Side-chain swaps in a minibinder for DarP

The target is the dual-action ribosomal maturation protein DarP from Cellvibrionaceae.

Target sequence: MSHFDDISKDDFDDENFRSKTDIKKEMTELQELGTKIVELSEKHIERIPIEGELADAIYEARSMKHREGRRRQLQFIGKLMRQDDNIDGIRDAYNKIMSIGQQHTKVQHQTEQWRDRLLSDDKQALQAFLSEFGHAEIQHLRQLIRNSQKEISQQKPPSASRKLFRYIRETIENAQ

Starting binder: MKTEAERILEIFKEGMKEPILNKEYSEIVKEAIKRIEKEGLDKLASKLSPEDQRKLISGYEFFEPFLF

A model of the two together, with the target as the first chain:
Amino acid sequence: MSHFDDISKDDFDDENFRSKTDIKKEMTELQELGTKIVELSEKHIERIPIEGELADAIYEARSMKHREGRRRQLQFIGKLMRQDDNIDGIRDAYNKIMSIGQQHTKVQHQTEQWRDRLLSDDKQALQAFLSEFGHAEIQHLRQLIRNSQKEISQQKPPSASRKLFRYIRETIENAQ
Amino acid sequence: MKTEAERILEIFKEGMKEPILNKEYSEIVKEAIKRIEKEGLDKLASKLSPEDQRKLISGYEFFEPFLF
């Protein structure tokens, strides 16, 4: 409808313009979401509530390992996404997967930082960790740190270091 | 020429850049973990600097429960 001759710039309807821009933005976002869903691992895509023609189109795109036709299939999926009666449920499931992944990455970063501090010469690291994670078992943590330091100094396989990492991660995860 | 341990470490570094793995890269990481389990984490880690040993351990602990 907006393809006919334009009226002057001063007569342009800002509300109508935003509506057309909002529609194009939504179409782009739904195509991107569809692409992200196509690219999910097998375990993650099982959590997305896709059915019918949309599911068929998504699984077809997942089998397309060549670029030929894949771009058009992804565009078609975007159109089907816009028409799907449960698009909010699909979006919510995807966002939950992303949120879980983001939290997993955050915990990993925190665990690595705490492990490195606890194994370093930082004499305040243990107290800082216990202050933030009061449920940690201090005697067990001290043993893991000591065994890890001994293991490292003796150039032994990283058995205690793995246990320390897991304990730190579990402690952080239980506080979240 | 990179060793097997160094190749696995690079796979982990790339996979950790994203909150979740895509379908293709998750299979690459799964194969790397299977190699670690077959060869032994201790054996592969011993071939790395202390810093890289920590990164390999971190990557293994990050991905193994995430993928399985």
């Amino acid at each position: 409808m907006s393809h006919f001759d334009d009226i002057s710039k001063d007569d342009f309807d800002d509300e109508n313009f935003r509506s057309k821009t909002d529609i194009k933005k939504e179409m782009t976002e739904l195509q991107e979401l569809g692409t992200k869903i196509v690219e999910l691992s097998e375990k993650h895509i099982e959590r997305i509530p896709i059915e019918g023609e949309l599911a068929d189109a998504i699984y077809e795109a997942r089998s397309m390992k060549h670029r030929e036709g894949r771009r058009r299939q992804l565009q078609f999926i975007g159109k089907l996404m816009r028409q799907d009666d449960n698009i909010d449920g699909i979006r919510d499931a995807y966002n939950k997967i992303m949120s879980i992944g983001q939290q997993h990455t955050k915990v990993q970063h925190q665990t690595e930082q705490w492990r490195d501090r606890l194994l370093s010469d930082d004499k305040q690291a243990l107290q800082a960790f216990l202050s933030e994670f009061g449920h940690a078992e201090i005697q067990h943590l001290r043993q893991l740190i000591r065994n890890s330091q001994k293991e490292i100094s003796q150039q032994k396989p990283p058995s205690a270091s793995r246990k320390l990492f897991r304990y730190i991660r579990e402690t952080i995860e239980n506080a979240q | 020429m990179k060793t097997e341990a160094e190749r696995i470490l690079e796979i982990f570094k790339e996979g950790m850049k994203e909150p979740i793995l895509n379908k293709e890269y998750s299979e690459i990481v799964k194969e790397a973990i299977k190699r670690i389990e077959k060869e032994g984490l201790d054996k592969l880690a011993s071939k790395l600097s202390p810093e890289d040993q920590r990164k390999l351990i971190s990557g293994y602990e990050f991905f193994e429960p995430f993928l399985f």

All structures and effects on binding here are a model's estimates, plausible perhaps, but never measured.

1. What does Glu61Tyr do in the binder's fourth helix? It is predicted to destabilize the complex greatly. Glutamate forms salt bridges with the target's Arg162, Arg166 and Arg169 and packs against Phe165. With tyrosine, the binder docks differently, placing the ring by target Ile100, Gly101 and His104. The arginine cluster probably needs a negative partner to hold the original pose.

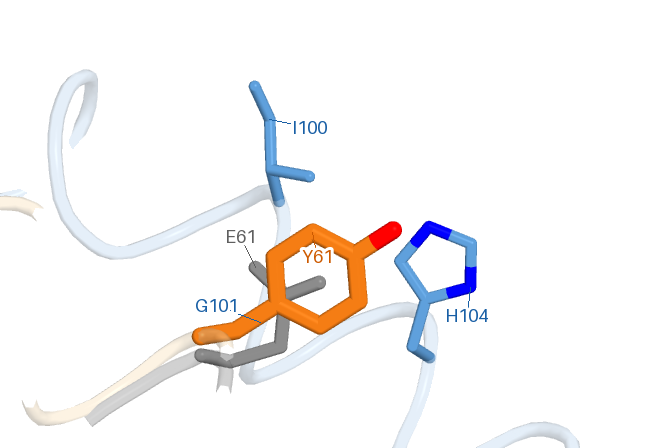
Glu61Tyr by target Ile100, Gly101 and His104, with the old binder laid onto the new pose (old side chain gray, new orange, target residues blue). Each close-up shows one of several predicted models, with close polar atoms joined by dashes; the text goes by what most predictions agree on, which may be fewer bonds.

2. How does the neighboring swap Phe62Tyr fare? Predicted binding is essentially unchanged. Both rings rest on the target's His104 and Gln108, while tyrosine trades packing against Thr105 for a hydrogen bond to it. This polar patch seems to suit either ring, and the working design keeps phenylalanine.

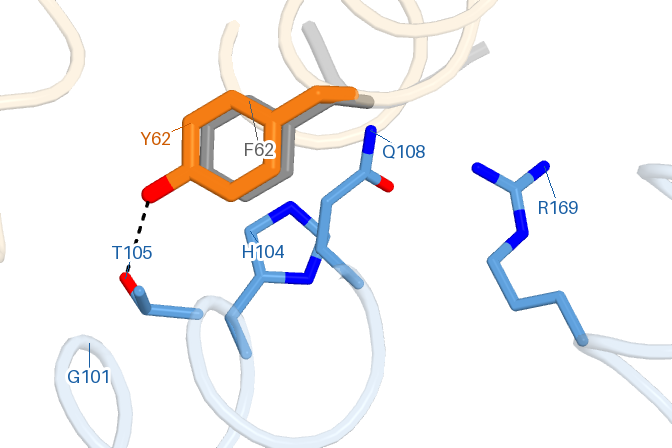
Phe62Tyr with target Gly101, His104, Thr105, Gln108 and Arg169.

3. What follows from Leu21Phe, in the loop after the binder's first helix? Predicted affinity decreases. Leucine only grazes the target's Ser41, whereas phenylalanine makes a backbone hydrogen bond there and packs against His44, Ile97, Met98 and Gly101. However, binder Pro19 loses target Gly101 and Gln102, and binder Ile20 loses His44. The ring apparently displaces neighbors that fit better.

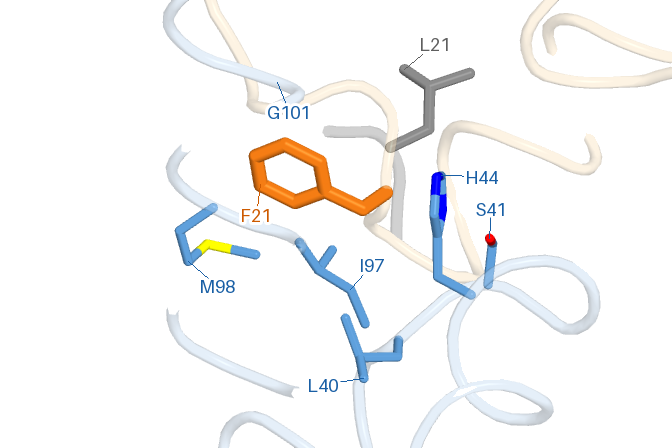
Leu21Phe with target Leu40, Ser41, His44, Ile97, Met98 and Gly101.

4. How does the calculation treat Glu61Gln? It disfavors the swap. Glutamine, similar in shape but neutral, retains contact with the target's Phe165 and the backbone hydrogen bond to Arg169, but forms none of the three salt bridges. A new bridge from binder Glu24 to target Lys65 does not compensate. Charge itself therefore seems to matter at position 61.

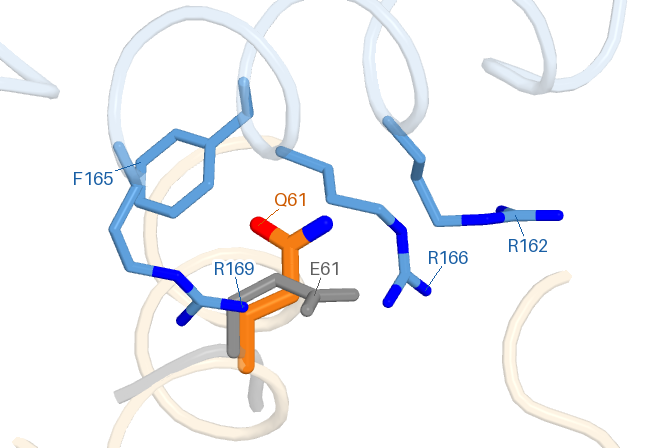
Glu61Gln with target Arg162, Phe165, Arg166 and Arg169.

5. What is the effect of Pro19Asn in the binder's first loop? Predicted binding is reduced. Proline lies against the target's Met98, Gly101 and Gln102, while asparagine finds no lasting contact. Binder Ile20 also leaves target His44, Ile97 and Met98, and binder Leu21 moves onto Ser41, His44 and Ile97. Proline restricts the backbone, so it may be what holds Ile20 in place.

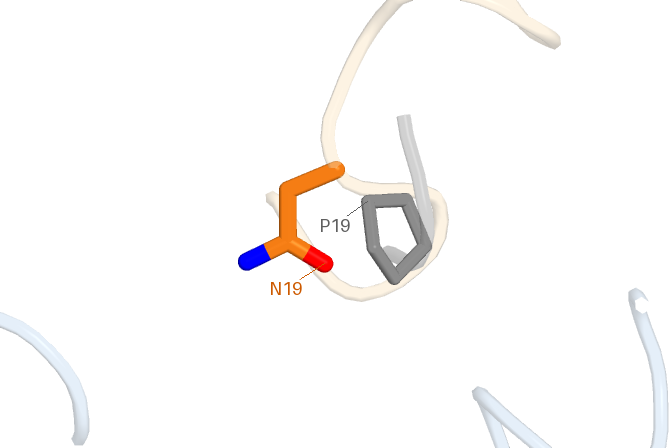
Pro19Asn, with the old binder laid onto the new pose and no target residue near enough to draw.

6. What about Pro65Ser, late in the binder's fourth helix? The calculation favors it, and it enters the working design. Either residue merely brushes the target's Arg169. Elsewhere, binder Met16 gains packing on target Gln108, but Glu61 loses its salt bridge to Arg169, Phe62 its backbone hydrogen bond to His104, and Phe66 its packing on His44. These contacts do not explain the gain, though removing proline may relieve strain in the helix.

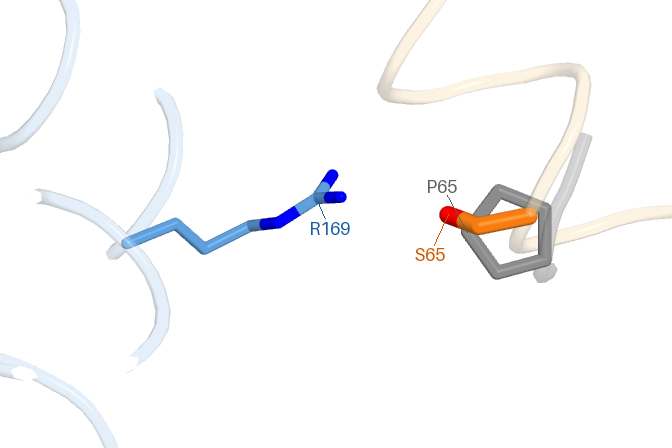
Pro65Ser with target Arg169.

7. How does the Ser65 design respond to Pro19His? Predicted affinity decreases sharply. Histidine gives up proline's contacts and settles on nothing else. As with asparagine, binder Ile20 comes away from the target's His44, Ile97 and Met98 while binder Leu21 moves in. Two different side chains cause the same rearrangement, which points to the loss of proline.

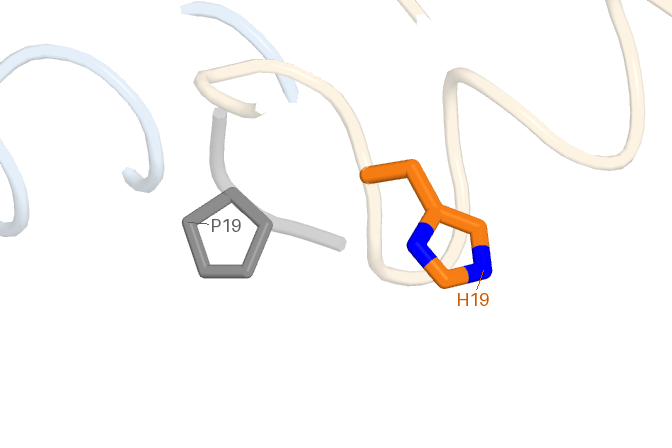
Pro19His, with the old binder laid onto the new pose and no target residue within drawing range.

8. What does Phe66Leu do near the binder's C-terminus? It is predicted to stabilize the complex and joins Ser65 in the working design. Phenylalanine by now contributes just a backbone hydrogen bond to the target's Lys43, and leucine only skims Lys43 and His104. No new contact accounts for the improvement. A smaller side chain that favors helices may simply sit more easily here.

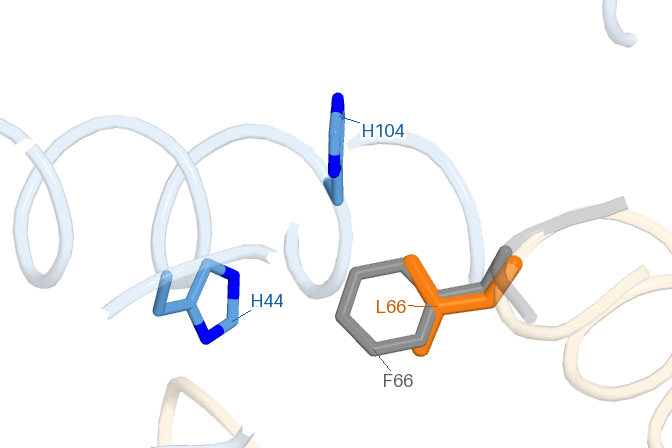
Phe66Leu with target His44 and His104.

9. What comes of Lys23Glu, a charge reversal in the binder's second helix? Predicted binding is reduced. Lysine sits near the target's similarly charged Arg62. Glutamate forms a salt bridge with it, keeps the backbone hydrogen bond to Glu39, packs on Ser41 and hydrogen-bonds to the backbone of Glu42. These additions leave the loss unexplained, although the target's acidic Glu39 and Glu42 may repel another negative charge.

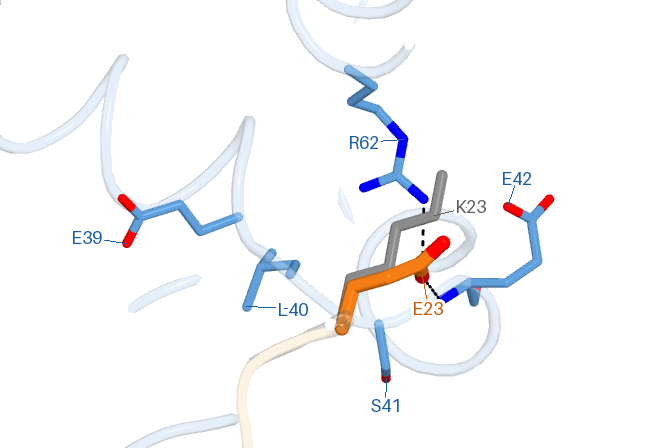
Lys23Glu with target Glu39, Leu40, Ser41, Glu42 and Arg62.

10. How is Leu41Phe received in the binder's third helix? Predicted affinity stays about level, so leucine remains. Both residues pack against the target's Pro158 and Arg162. Binder Ala45 and Ile57 gain contacts with target Pro158 and Ser161, while binder Met16 and Tyr60 lose theirs with Gln108 and Arg162. There seems to be room for a ring, but no net reward.

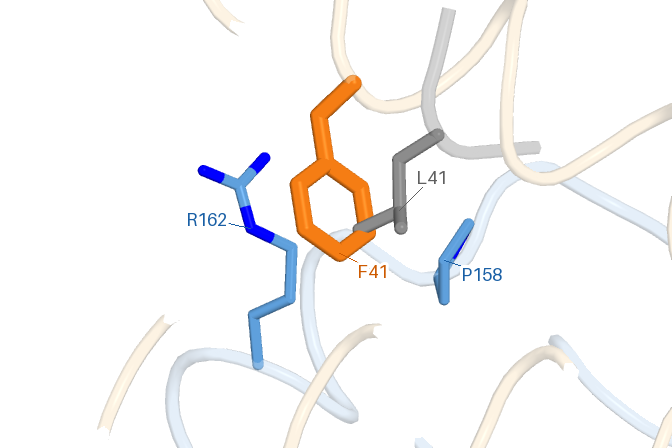
Leu41Phe with target Pro158 and Arg162.

11. What does Pro19His do now that Leu66 is present? The calculation strongly disfavors it. This time histidine reaches the target, packing on Gln102 and hydrogen-bonding to Thr105. Yet binder Ile20 again loses all three of its partners as Leu21 shifts in. That change accompanies every replacement of Pro19 tried, suggesting that the loop's shape outweighs an extra polar contact.

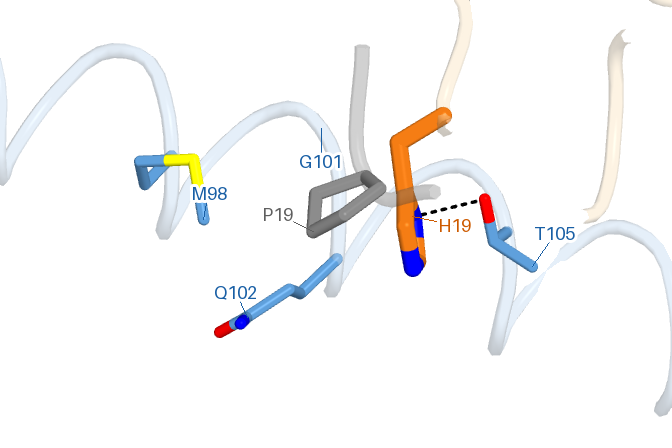
Pro19His with target Met98, Gly101, Gln102 and Thr105.

12. What happens with Val29Ala in the binder's second helix? Predicted binding is greatly reduced. Neither residue has a persistent target contact, so the effect is presumably indirect, perhaps a cavity that loosens the binder's fold. Binder Leu21 also gains the backbone hydrogen bond to target Ser41 seen in the Pro19 variants, hinting that the loop has moved.

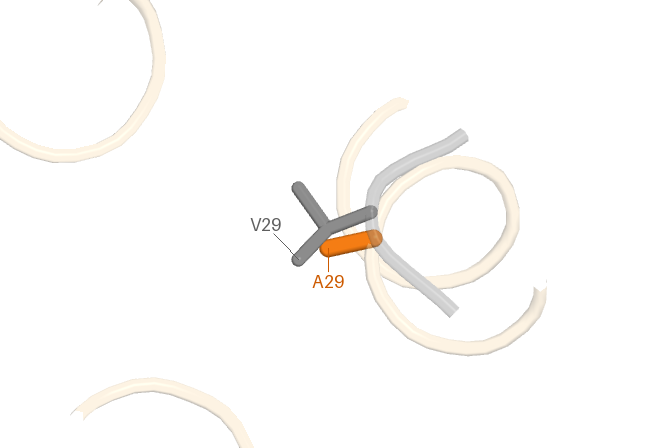
Val29Ala, with no target residue close enough to show.

13. How does Leu41Val compare with the working design? It is predicted to destabilize the complex. The shorter valine still meets the target's Arg162 but no longer reaches Pro158, which binder Asp42 and Ala45 now touch instead. Since leucine and phenylalanine fare alike, this position probably needs enough length to span both target residues.

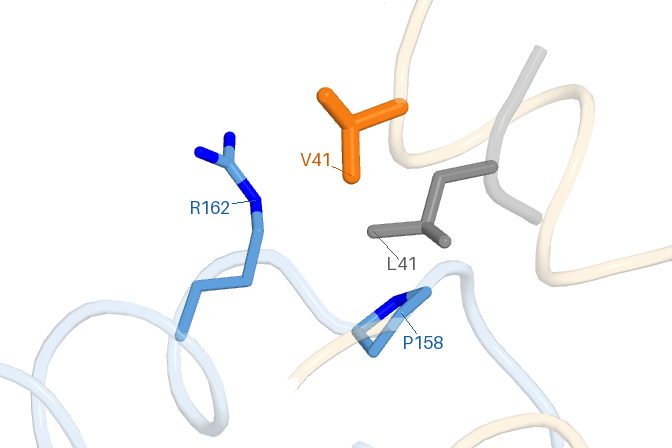
Leu41Val with target Pro158 and Arg162.

14. What does Glu61Tyr do alongside Ser65 and Leu66? Predicted affinity drops steeply. Glutamate here packs on the target's Phe165 and forms salt bridges with Arg162 and Arg166. The tyrosine variant cannot be placed reliably, so its contacts are unknown. Together with trials 1 and 4, this suggests that the negative charge anchors the binder.

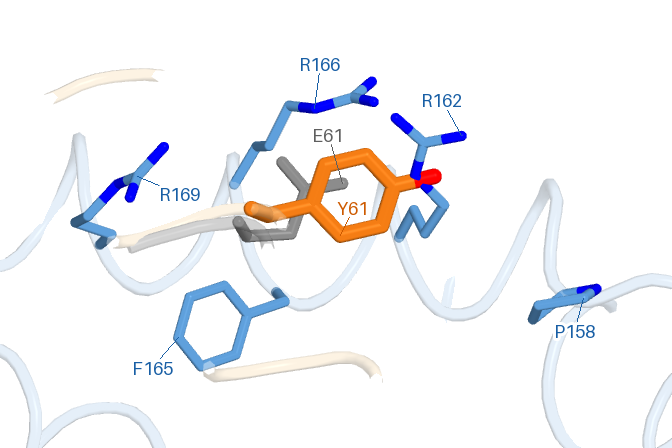
Glu61Tyr laid onto the earlier design's pose, with target Pro158, Arg162, Phe165, Arg166 and Arg169.

15. What is the result of Met16Lys in the binder's first helix? The swap is heavily disfavored by the calculation. Methionine packs against the target's Gln108, while lysine instead forms a salt bridge with Glu112, and binder Glu61 regains its bridge to target Arg169. The contacts do not explain so large a loss, especially as the Gln108 contact also disappears in trial 10 without a net penalty. Methionine's nonpolar chain may help pack the binder itself.

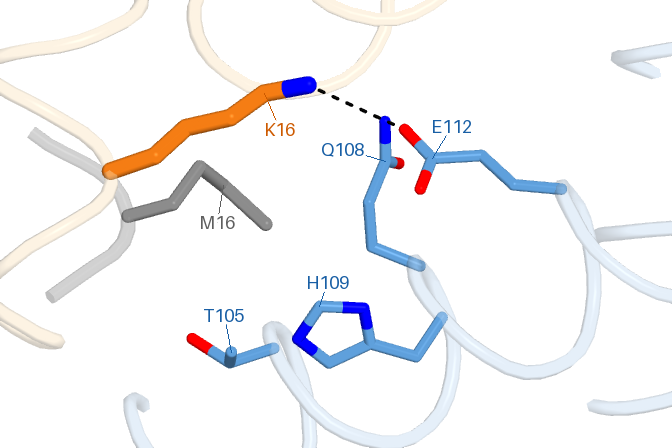
Met16Lys with target Thr105, Gln108, His109 and Glu112.

16. How does Glu18Lys, in the binder's first loop, turn out? Predicted binding is much reduced. Glutamate makes only glancing contact with the target's Thr105, and the lysine variant yields no trustworthy pose. So faint a contact cannot explain the result. The reversed charge might disturb the loop or suit this arginine-rich face of the target poorly.

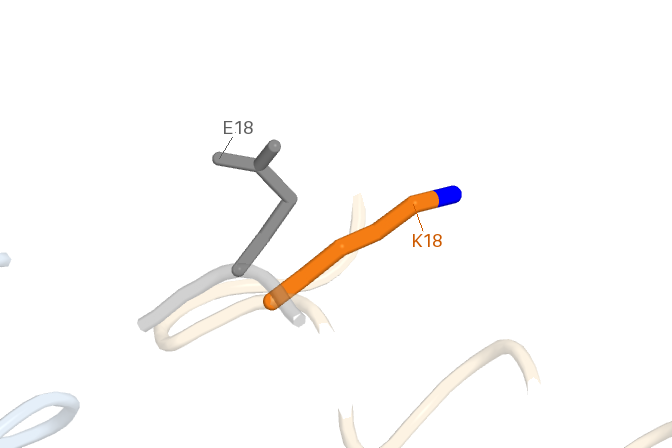
Glu18Lys, with no target residue near enough to appear.

The best design carries Pro65Ser + Phe66Leu. It is predicted to bind far better than the starting binder, with a confidently modelled interface.

Final binder: MKTEAERILEIFKEGMKEPILNKEYSEIVKEAIKRIEKEGLDKLASKLSPEDQRKLISGYEFFESLLF

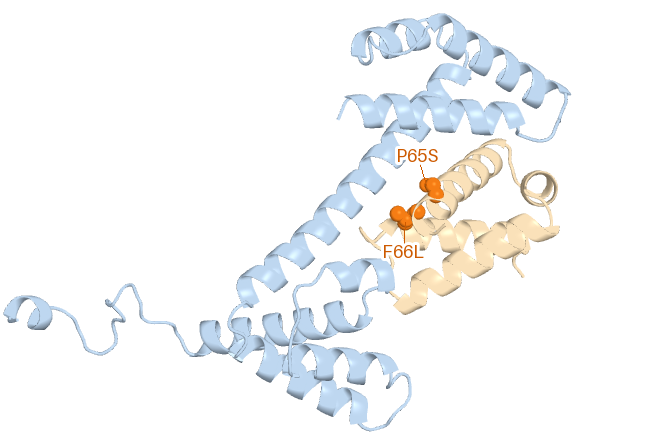
The whole final complex, with the target pale blue, the binder pale orange and the changed side chains as orange spheres.

For this target, the predictions favor a binder with a negative side chain at position 61, facing the target's Arg162 and Arg166, and an aromatic ring at 62, against His104 and Gln108. On the same helix, binder Arg54 pairs with target Asp116 and Ser58 hydrogen-bonds to Glu112 and Arg115, though neither was varied. Binder Pro19 appears to seat the nonpolar Ile20 on target His44, Ile97 and Met98, and position 41 suits a hydrophobic side chain long enough to reach Pro158 and Arg162.

The predictions also favor serine at binder position 65 and leucine at 66, and keeping Met16, Glu18, Lys23 and Val29, although direct contacts explain little of this. They argue against neutralizing Glu61, replacing Pro19, enlarging Leu21, shortening Leu41 or assuming that an added salt bridge will help.